A nanobody against the transcriptional regulator KdgR

The starting design was a 120-residue nanobody that sat with all three of its CDR loops against the transcriptional regulator KdgR from Pseudomonadota. Nothing was measured, and every structure and outcome described here was computed.

Target sequence: MNYIVDSVDSALKLLSLVAEHPGLGVTELSNRLGINKSRTYRMLCTLEHNRFVLQDERTTTYALGPQAFVIGVAASQQNILVRAAQKHMLTLNQAINETVVLRVPEGLETVCVARCETTHQVRSVGSVGNRRPLSSGASGKLLLAFSQDAIRNEFFARMKHVPVAADAMAFADELSAVARKGYAMSAGEVTSGAVAIAVPVRDVSGEVVAALSISGPEARISRIEIPDYLERLQACSRQISAELGYTGGAGAPAPFQAQANKVA

Starting design: EVQLVESGGGLVQPGGSLTLSCAASGSILFVLDAAWYRQAPGKKRELVAEINVLGGLKYMDSVKGRFTISRDNAKNSVYLQMNSLRAEDTAVYYCAADILVYGSGNGFHWGQGTLVTVSS

Co-folded model of the target and the binder:
Amino acid sequence: MNYIVDSVDSALKLLSLVAEHPGLGVTELSNRLGINKSRTYRMLCTLEHNRFVLQDERTTTYALGPQAFVIGVAASQQNILVRAAQKHMLTLNQAINETVVLRVPEGLETVCVARCETTHQVRSVGSVGNRRPLSSGASGKLLLAFSQDAIRNEFFARMKHVPVAADAMAFADELSAVARKGYAMSAGEVTSGAVAIAVPVRDVSGEVVAALSISGPEARISRIEIPDYLERLQACSRQISAELGYTGGAGAPAPFQAQANKVA
Amino acid sequence: EVQLVESGGGLVQPGGSLTLSCAASGSILFVLDAAWYRQAPGKKRELVAEINVLGGLKYMDSVKGRFTISRDNAKNSVYLQMNSLRAEDTAVYYCAADILVYGSGNGFHWGQGTLVTVSS
Repeated sequence: MNYIVDSVDSALKLLSLVAEHPGLGVTELSNRLGINKSRTYRMLCTLEHNRFVLQDERTTTYALGPQAFVIGVAASQQNILVRAAQKHMLTLNQAINETVVLRVPEGLETVCVARCETTHQVRSVGSVGNRRPLSSGASGKLLLAFSQDAIRNEFFARMKHVPVAADAMAFADELSAVARKGYAMSAGEVTSGAVAIAVPVRDVSGEVVAALSISGPEARISRIEIPDYLERLQACSRQISAELGYTGGAGAPAPFQAQANKVA
Repeated sequence: EVQLVESGGGLVQPGGSLTLSCAASGSILFVLDAAWYRQAPGKKRELVAEINVLGGLKYMDSVKGRFTISRDNAKNSVYLQMNSLRAEDTAVYYCAADILVYGSGNGFHWGQGTLVTVSS
């Protein structure tokens, strides 16, 4: 790749660093980038000139400027998945008054790209843009179960550095069940006392491109609510997937089947 | 530790009735899908009835109209009501379920089996 402009690449990495770690000064940013202070300062001046960063005059530290927000809003409005999902997620959120979240895979992580909050005081916490490992929670398990073989192989290769190989086999069996059933659930896995339900969102190719989930406390999402909320979540997902062009014929979840011929 | 424990098996005359019960125990939040399987000597284990998380039912053809699967979510229990029993129903009956376990997630489990004998 001989067409990368080094100065642009460095400035974009600096912008990302400011976004991730607001409130750093030139010295700290220079050290993290591995670029001398003089060059880092000139890049910050360029980013400030374009309103992508702002310097706090009292502390001489940097945070994102208003142009970052403008670009972010435009990117969100150009995101077909988020646009297709927003209305249906809101309708579901209003019907059940529990938090509804949309997450996409990125490497071995998930990223929240849309969220509708419950009005309850006791609730799941999070924000658009937050990241979680694929290893945890209903959304992570769902996306991992439907991921490409290369991603699952990389995940399990890294999991072998964990002390218990039996846990890896049990997790692989769990992911197989998720892929077969077309949903994943967790109870107390990420947050003690929290229940989450996740279902796939599919695009025109039939590939799973996102996980749509409901989460909240076990006290509100219990044995009575789980079947109803799963059905509502699946209906919401079908509406979103239809807007993305998915017709529903191929890839429908198979019904539950226990392993036949296994001797107890 | 999650366990499925079957009960209600035994000896019964043809035409009689029997209710099998399967109780799930442990740190269980919810039984998602559940099924009854059976295995007669020298035969393959076969699906008898299933009830999925949404209440959908499936029965093997030879038991339709005679057997009814049901569940009690509050008790984490699954039942098989067997009526008009025939000699061909003689088998070890196994409960199987996908169970959401608090602290980890869901997983598939089998019970130990309960013997049903239908004979004169």

Numbering runs sequentially along each chain rather than by an antibody scheme, and every residue named here with a number above 120 is the target's, the rest being the binder's. CDR1 lay against target M185, E218, R223 and I226, and CDR2 against Y183, P227 and L230. CDR3 followed the target strand from M185 to A187, while binder D33 and D98 both formed salt bridges with K181. Each trial altered the best design so far, called the template.

Trial 1 combined I28R in CDR1 with N106S in CDR3. The backbone of I28 had hydrogen-bonded to target R223, and N106 had only grazed E174, K181 and M185. The pair was predicted to strengthen the interaction and entered the template. In a shifted pose, R28 formed a salt bridge with target E218 and S106 a hydrogen bond with E174. Either pairing with a carboxylate could have supplied the gain.

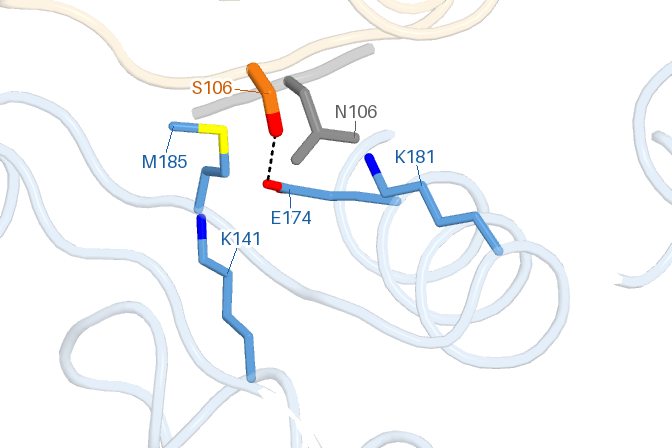
N106S, with the old side chain in gray, the new one in orange, and target K141, E174, K181 and M185 in blue. Throughout, dashed lines are the polar contacts of just the one model drawn; some don't hold up in repeat predictions, and the text doesn't count them.

Trial 2 made Y102M and S106F in CDR3. Y102 had rested on target V195 and E218 and hydrogen-bonded to the R223 backbone, while S106 had bonded to E174. The mutant was classed as neutral for predicted affinity, and the template stayed. The pose moved, with M102 against target A187, G193 and E218, and F106 against the helix from E174 to K181. New packing may have offset the lost hydrogen bonds.

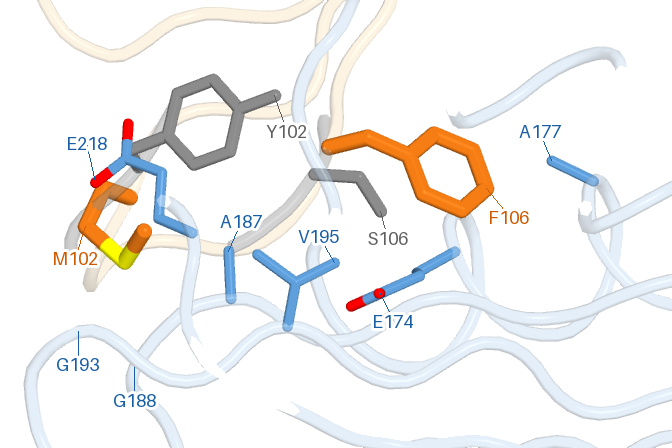
Y102M and S106F with target E174, A177, A187, G193, V195 and E218.

Trial 3 paired D33V in CDR1 with S104I in CDR3. D33 had hydrogen-bonded to target Y183, and S104 had paired backbone to backbone with A187. With both mutations present, the binder's hold was expected to loosen greatly. No reliable pose emerged, so contacts could not explain the result, although both mutations put branched, nonpolar groups at polar positions.

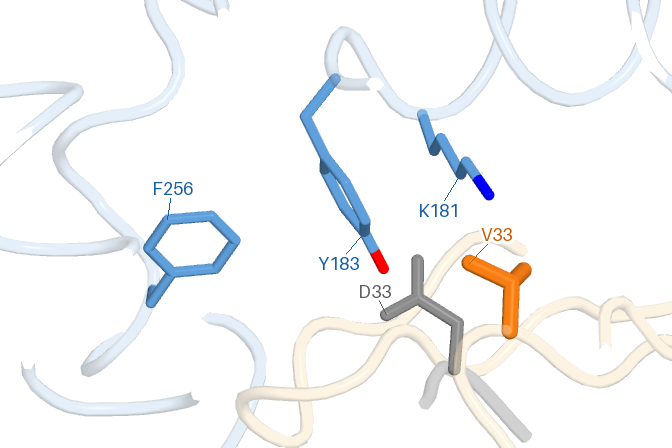
D33V with target K181, Y183 and F256.

Trial 4 made F108L, at a CDR3 position with no consistent target contact. The modelled complex was likely no tighter or looser than the template's, and the mutation was not kept. L108 lay against F256 and A258 near the target's C-terminus, but hydrogen bonds from binder Y102 and S106 disappeared, perhaps cancelling any benefit.

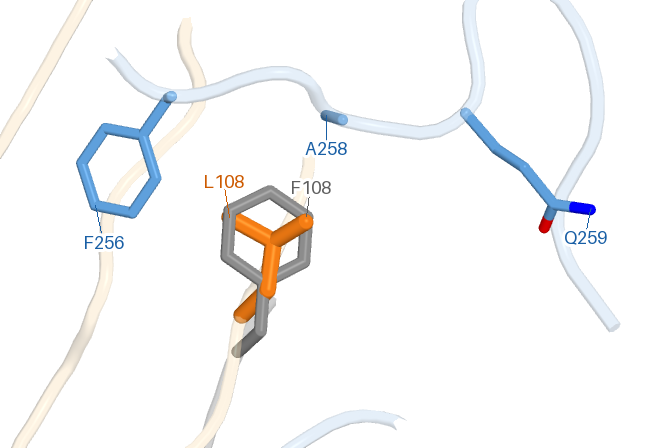
F108L with target F256, A258 and Q259.

Trial 5 combined L100R and G103F in CDR3. L100 had covered target M185 and A187, and G103 had shared a backbone hydrogen bond with A187. The prediction placed this variant far below the template. It could not be positioned with confidence. A charge on a nonpolar patch and a ring in place of glycine were both plausible causes.

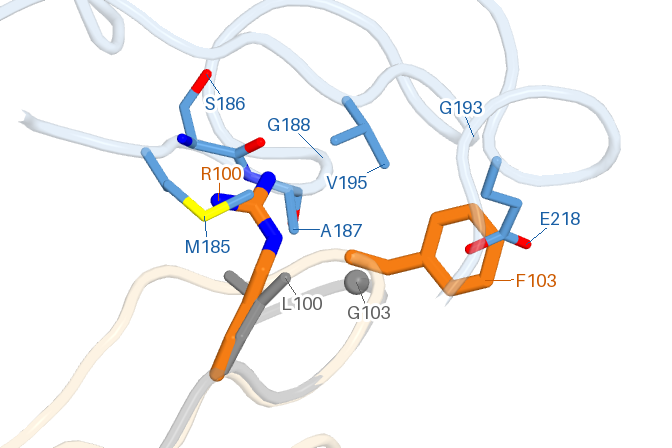
L100R and G103F laid onto the template's pose, with target M185, S186, A187, G188 and E218.

Trial 6 made F108N, again replacing the phenylalanine that lacked a steady partner. For predicted binding the mutation was beneficial, and it joined the template. N108 merely brushed target A260, so its own contacts did not explain the gain. The accompanying shift in pose may have mattered: binder Y102 moved from target V195 onto A187 and G188, and the backbone of binder A74 bonded to R223.

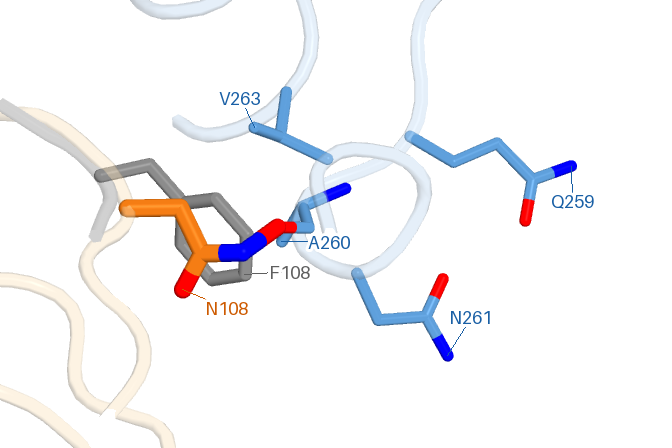
F108N with target Q259, A260, N261 and V263.

Trial 7 made Y102Q. The tyrosine had lain against target A187, G188, G193 and E218, with hydrogen bonds to S192 and the G193 backbone. The mutation was predicted to weaken the interaction. Q102 bonded to E218 and to the backbones of G188, G193 and A194, but binder G105 lost its bond to E189. Polar contacts apparently could not replace the broad aromatic ring.

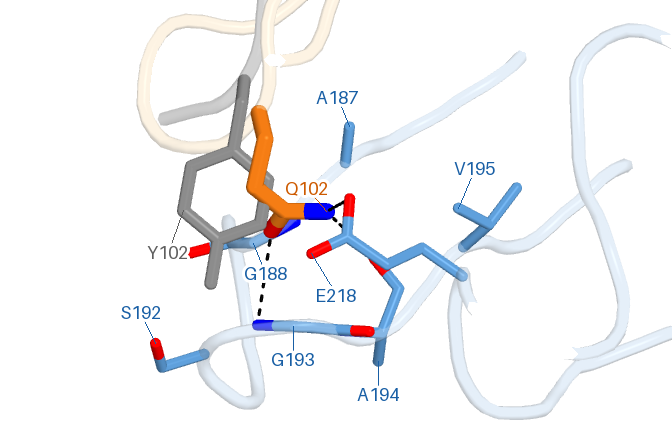
Y102Q with target A187, G188, S192, G193, A194 and E218.

Trial 8 made L29I and F30L in CDR1. L29 had scarcely reached target R223, whereas F30 had leaned on R223 and I226. The computed classification was affinity-neutral, and the template was retained. Both new residues reproduced the old contacts, suggesting that this patch accepted more than one hydrophobic shape.

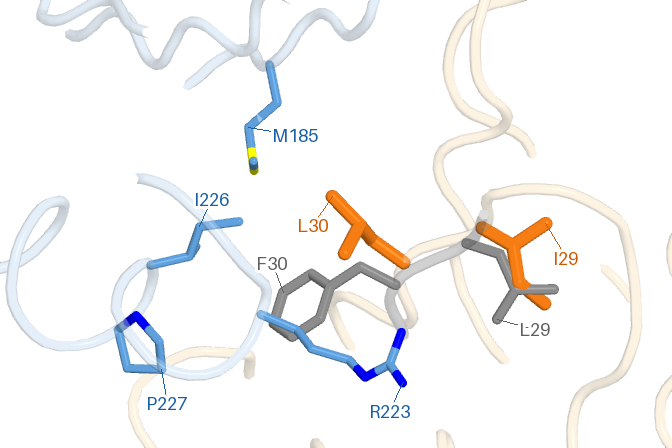
L29I and F30L with target M185, R223, I226 and P227.

Trial 9 made Y102I, replacing the ring that lay between target A187, G193 and E218 and bonded to S192. With isoleucine there, the hold was predicted to slacken sharply, and no dependable pose was found. A short, branched side chain probably offered neither the reach of tyrosine nor the hydrogen bonding of glutamine.

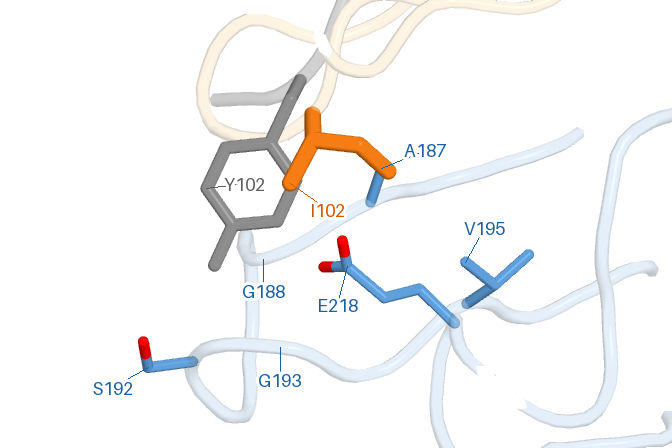
Y102I with target A187, G188, S192, G193, V195 and E218.

Trial 10 combined Y102I with L100F. L100 had spanned target M185, S186 and A187, next to the loop contacts of Y102. The modelled complex was likely much looser than the template's. F100 covered the same strand residues, but I102 touched only A187 and E218, and binder G103, G105 and S106 lost backbone hydrogen bonds. Since Y102I alone had fared similarly, it was probably sufficient to cause the loss.

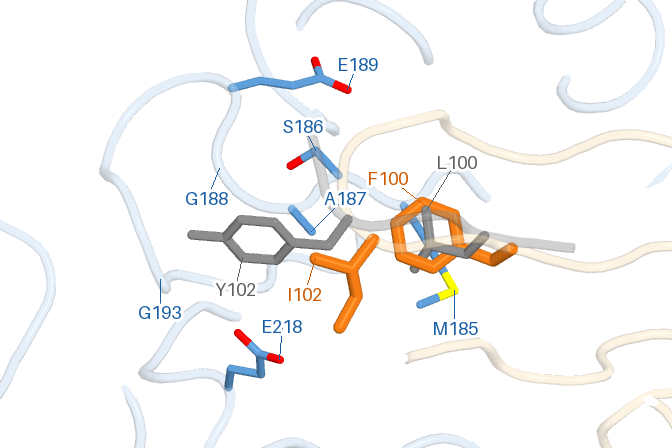
L100F and Y102I with target M185, S186, A187, E189 and E218.

Trial 11 paired R28K with N108V. R28 had formed the salt bridge to target E218, and N108 had skimmed A260. The computation ranked the pair below the template. K28 preserved the bridge and V108 met target F256, but binder Y102 lost its bonds to S192 and G193. That indirect change may have been the cost, though neither mutation could be singled out.

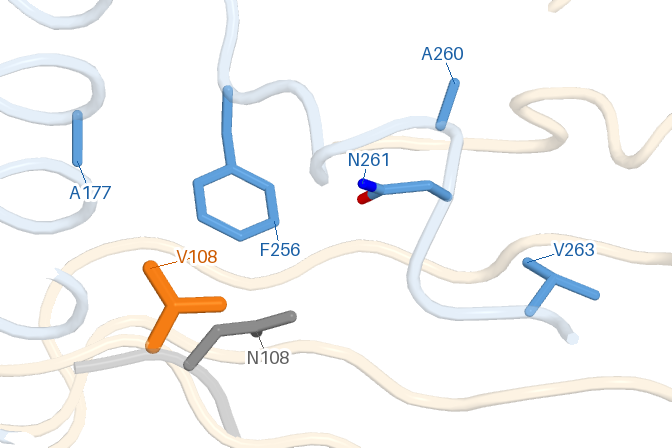
N108V with target A177, F256, A260, N261 and V263.

Trial 12 made L32F in CDR1 and G103A in CDR3. L32 had rested on target M185, and G103 had paired with the A187 backbone. For predicted binding the combination was severely detrimental. F32 still reached M185, but the pose shifted, A103 lacked the backbone bond, and binder Y102 left A187 and G188. Added bulk at either site may have displaced CDR3.

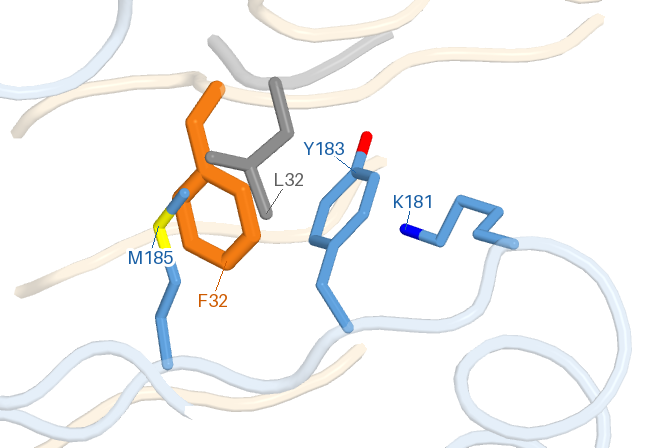
L32F with target K181, Y183 and M185.

Trial 13 combined D98Y and G103D in CDR3. D98 had formed a salt bridge with target K181, and G103 the backbone bond with A187. Together they were predicted to strengthen the interaction, and both entered the template. In a shifted pose, Y98 lay against target E174, K181, Y183 and M185 and hydrogen-bonded to the M185 backbone. D103 bonded to S192 and the G193 backbone, and binder E50 gained a salt bridge with R180. The tyrosine plausibly helped by spanning helix and strand.

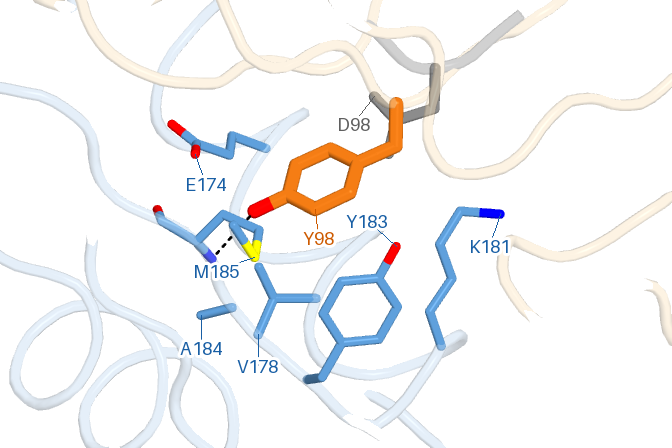
D98Y with target E174, V178, K181, Y183, A184 and M185.

Trial 14 made Y98D, exchanging the ring that touched target E174, K181, Y183 and M185 while keeping D103. The mutant was classed as strongly reducing predicted affinity. D98 recovered the K181 salt bridge, but the wider packing vanished and binder N108 lost contacts with D173 and A177. This isolated tyrosine as important in that background, probably for its coverage, and left the contribution of D103 unsettled.

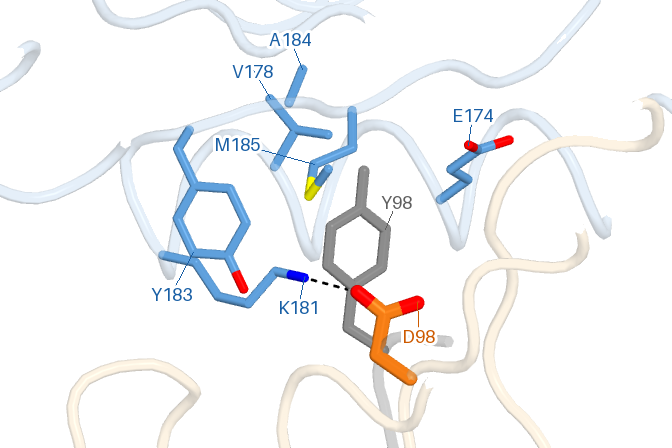
Y98D with target E174, V178, K181, Y183, A184 and M185.

The best design was that of trial 13, carrying I28R, D98Y, G103D, N106S and F108N. It ranked far above the start in predicted binding, with a moderately confident interface.

Final design: EVQLVESGGGLVQPGGSLTLSCAASGSRLFVLDAAWYRQAPGKKRELVAEINVLGGLKYMDSVKGRFTISRDNAKNSVYLQMNSLRAEDTAVYYCAAYILVYDSGSGNHWGQGTLVTVSS

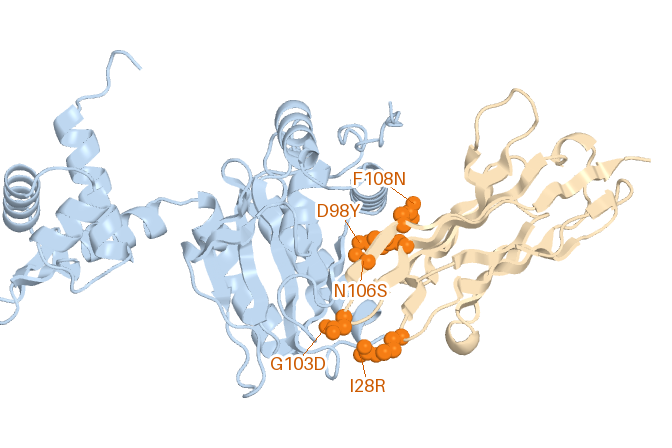
The final complex, with the target in pale blue, the binder in pale orange and the side chains that differ from the start as orange spheres.

Overall, the predictions favored a binder built around the target strand from M185 to A187. The clearest preferences were for tyrosine at binder position 98, joining that strand to the neighboring helix, and at 102, against V195 and E218. Asparagine did better than phenylalanine or leucine at 108, where it finally bonded to target D173. Arginine at 28 facing E218, aspartate at 103 facing S192 and serine at 106 facing E174 were supported only by paired mutations. Binder L32 and L100 covered M185, and position 30 accepted either hydrophobic residue tried against I226.

The predictions disfavored isoleucine or glutamine at 102 and a return to aspartate at 98. They also warned against the pairs D33V with S104I, L100R with G103F, L32F with G103A and, less strongly, R28K with N108V. Hydrophobic contact with F256 in the target's tail brought no predicted advantage.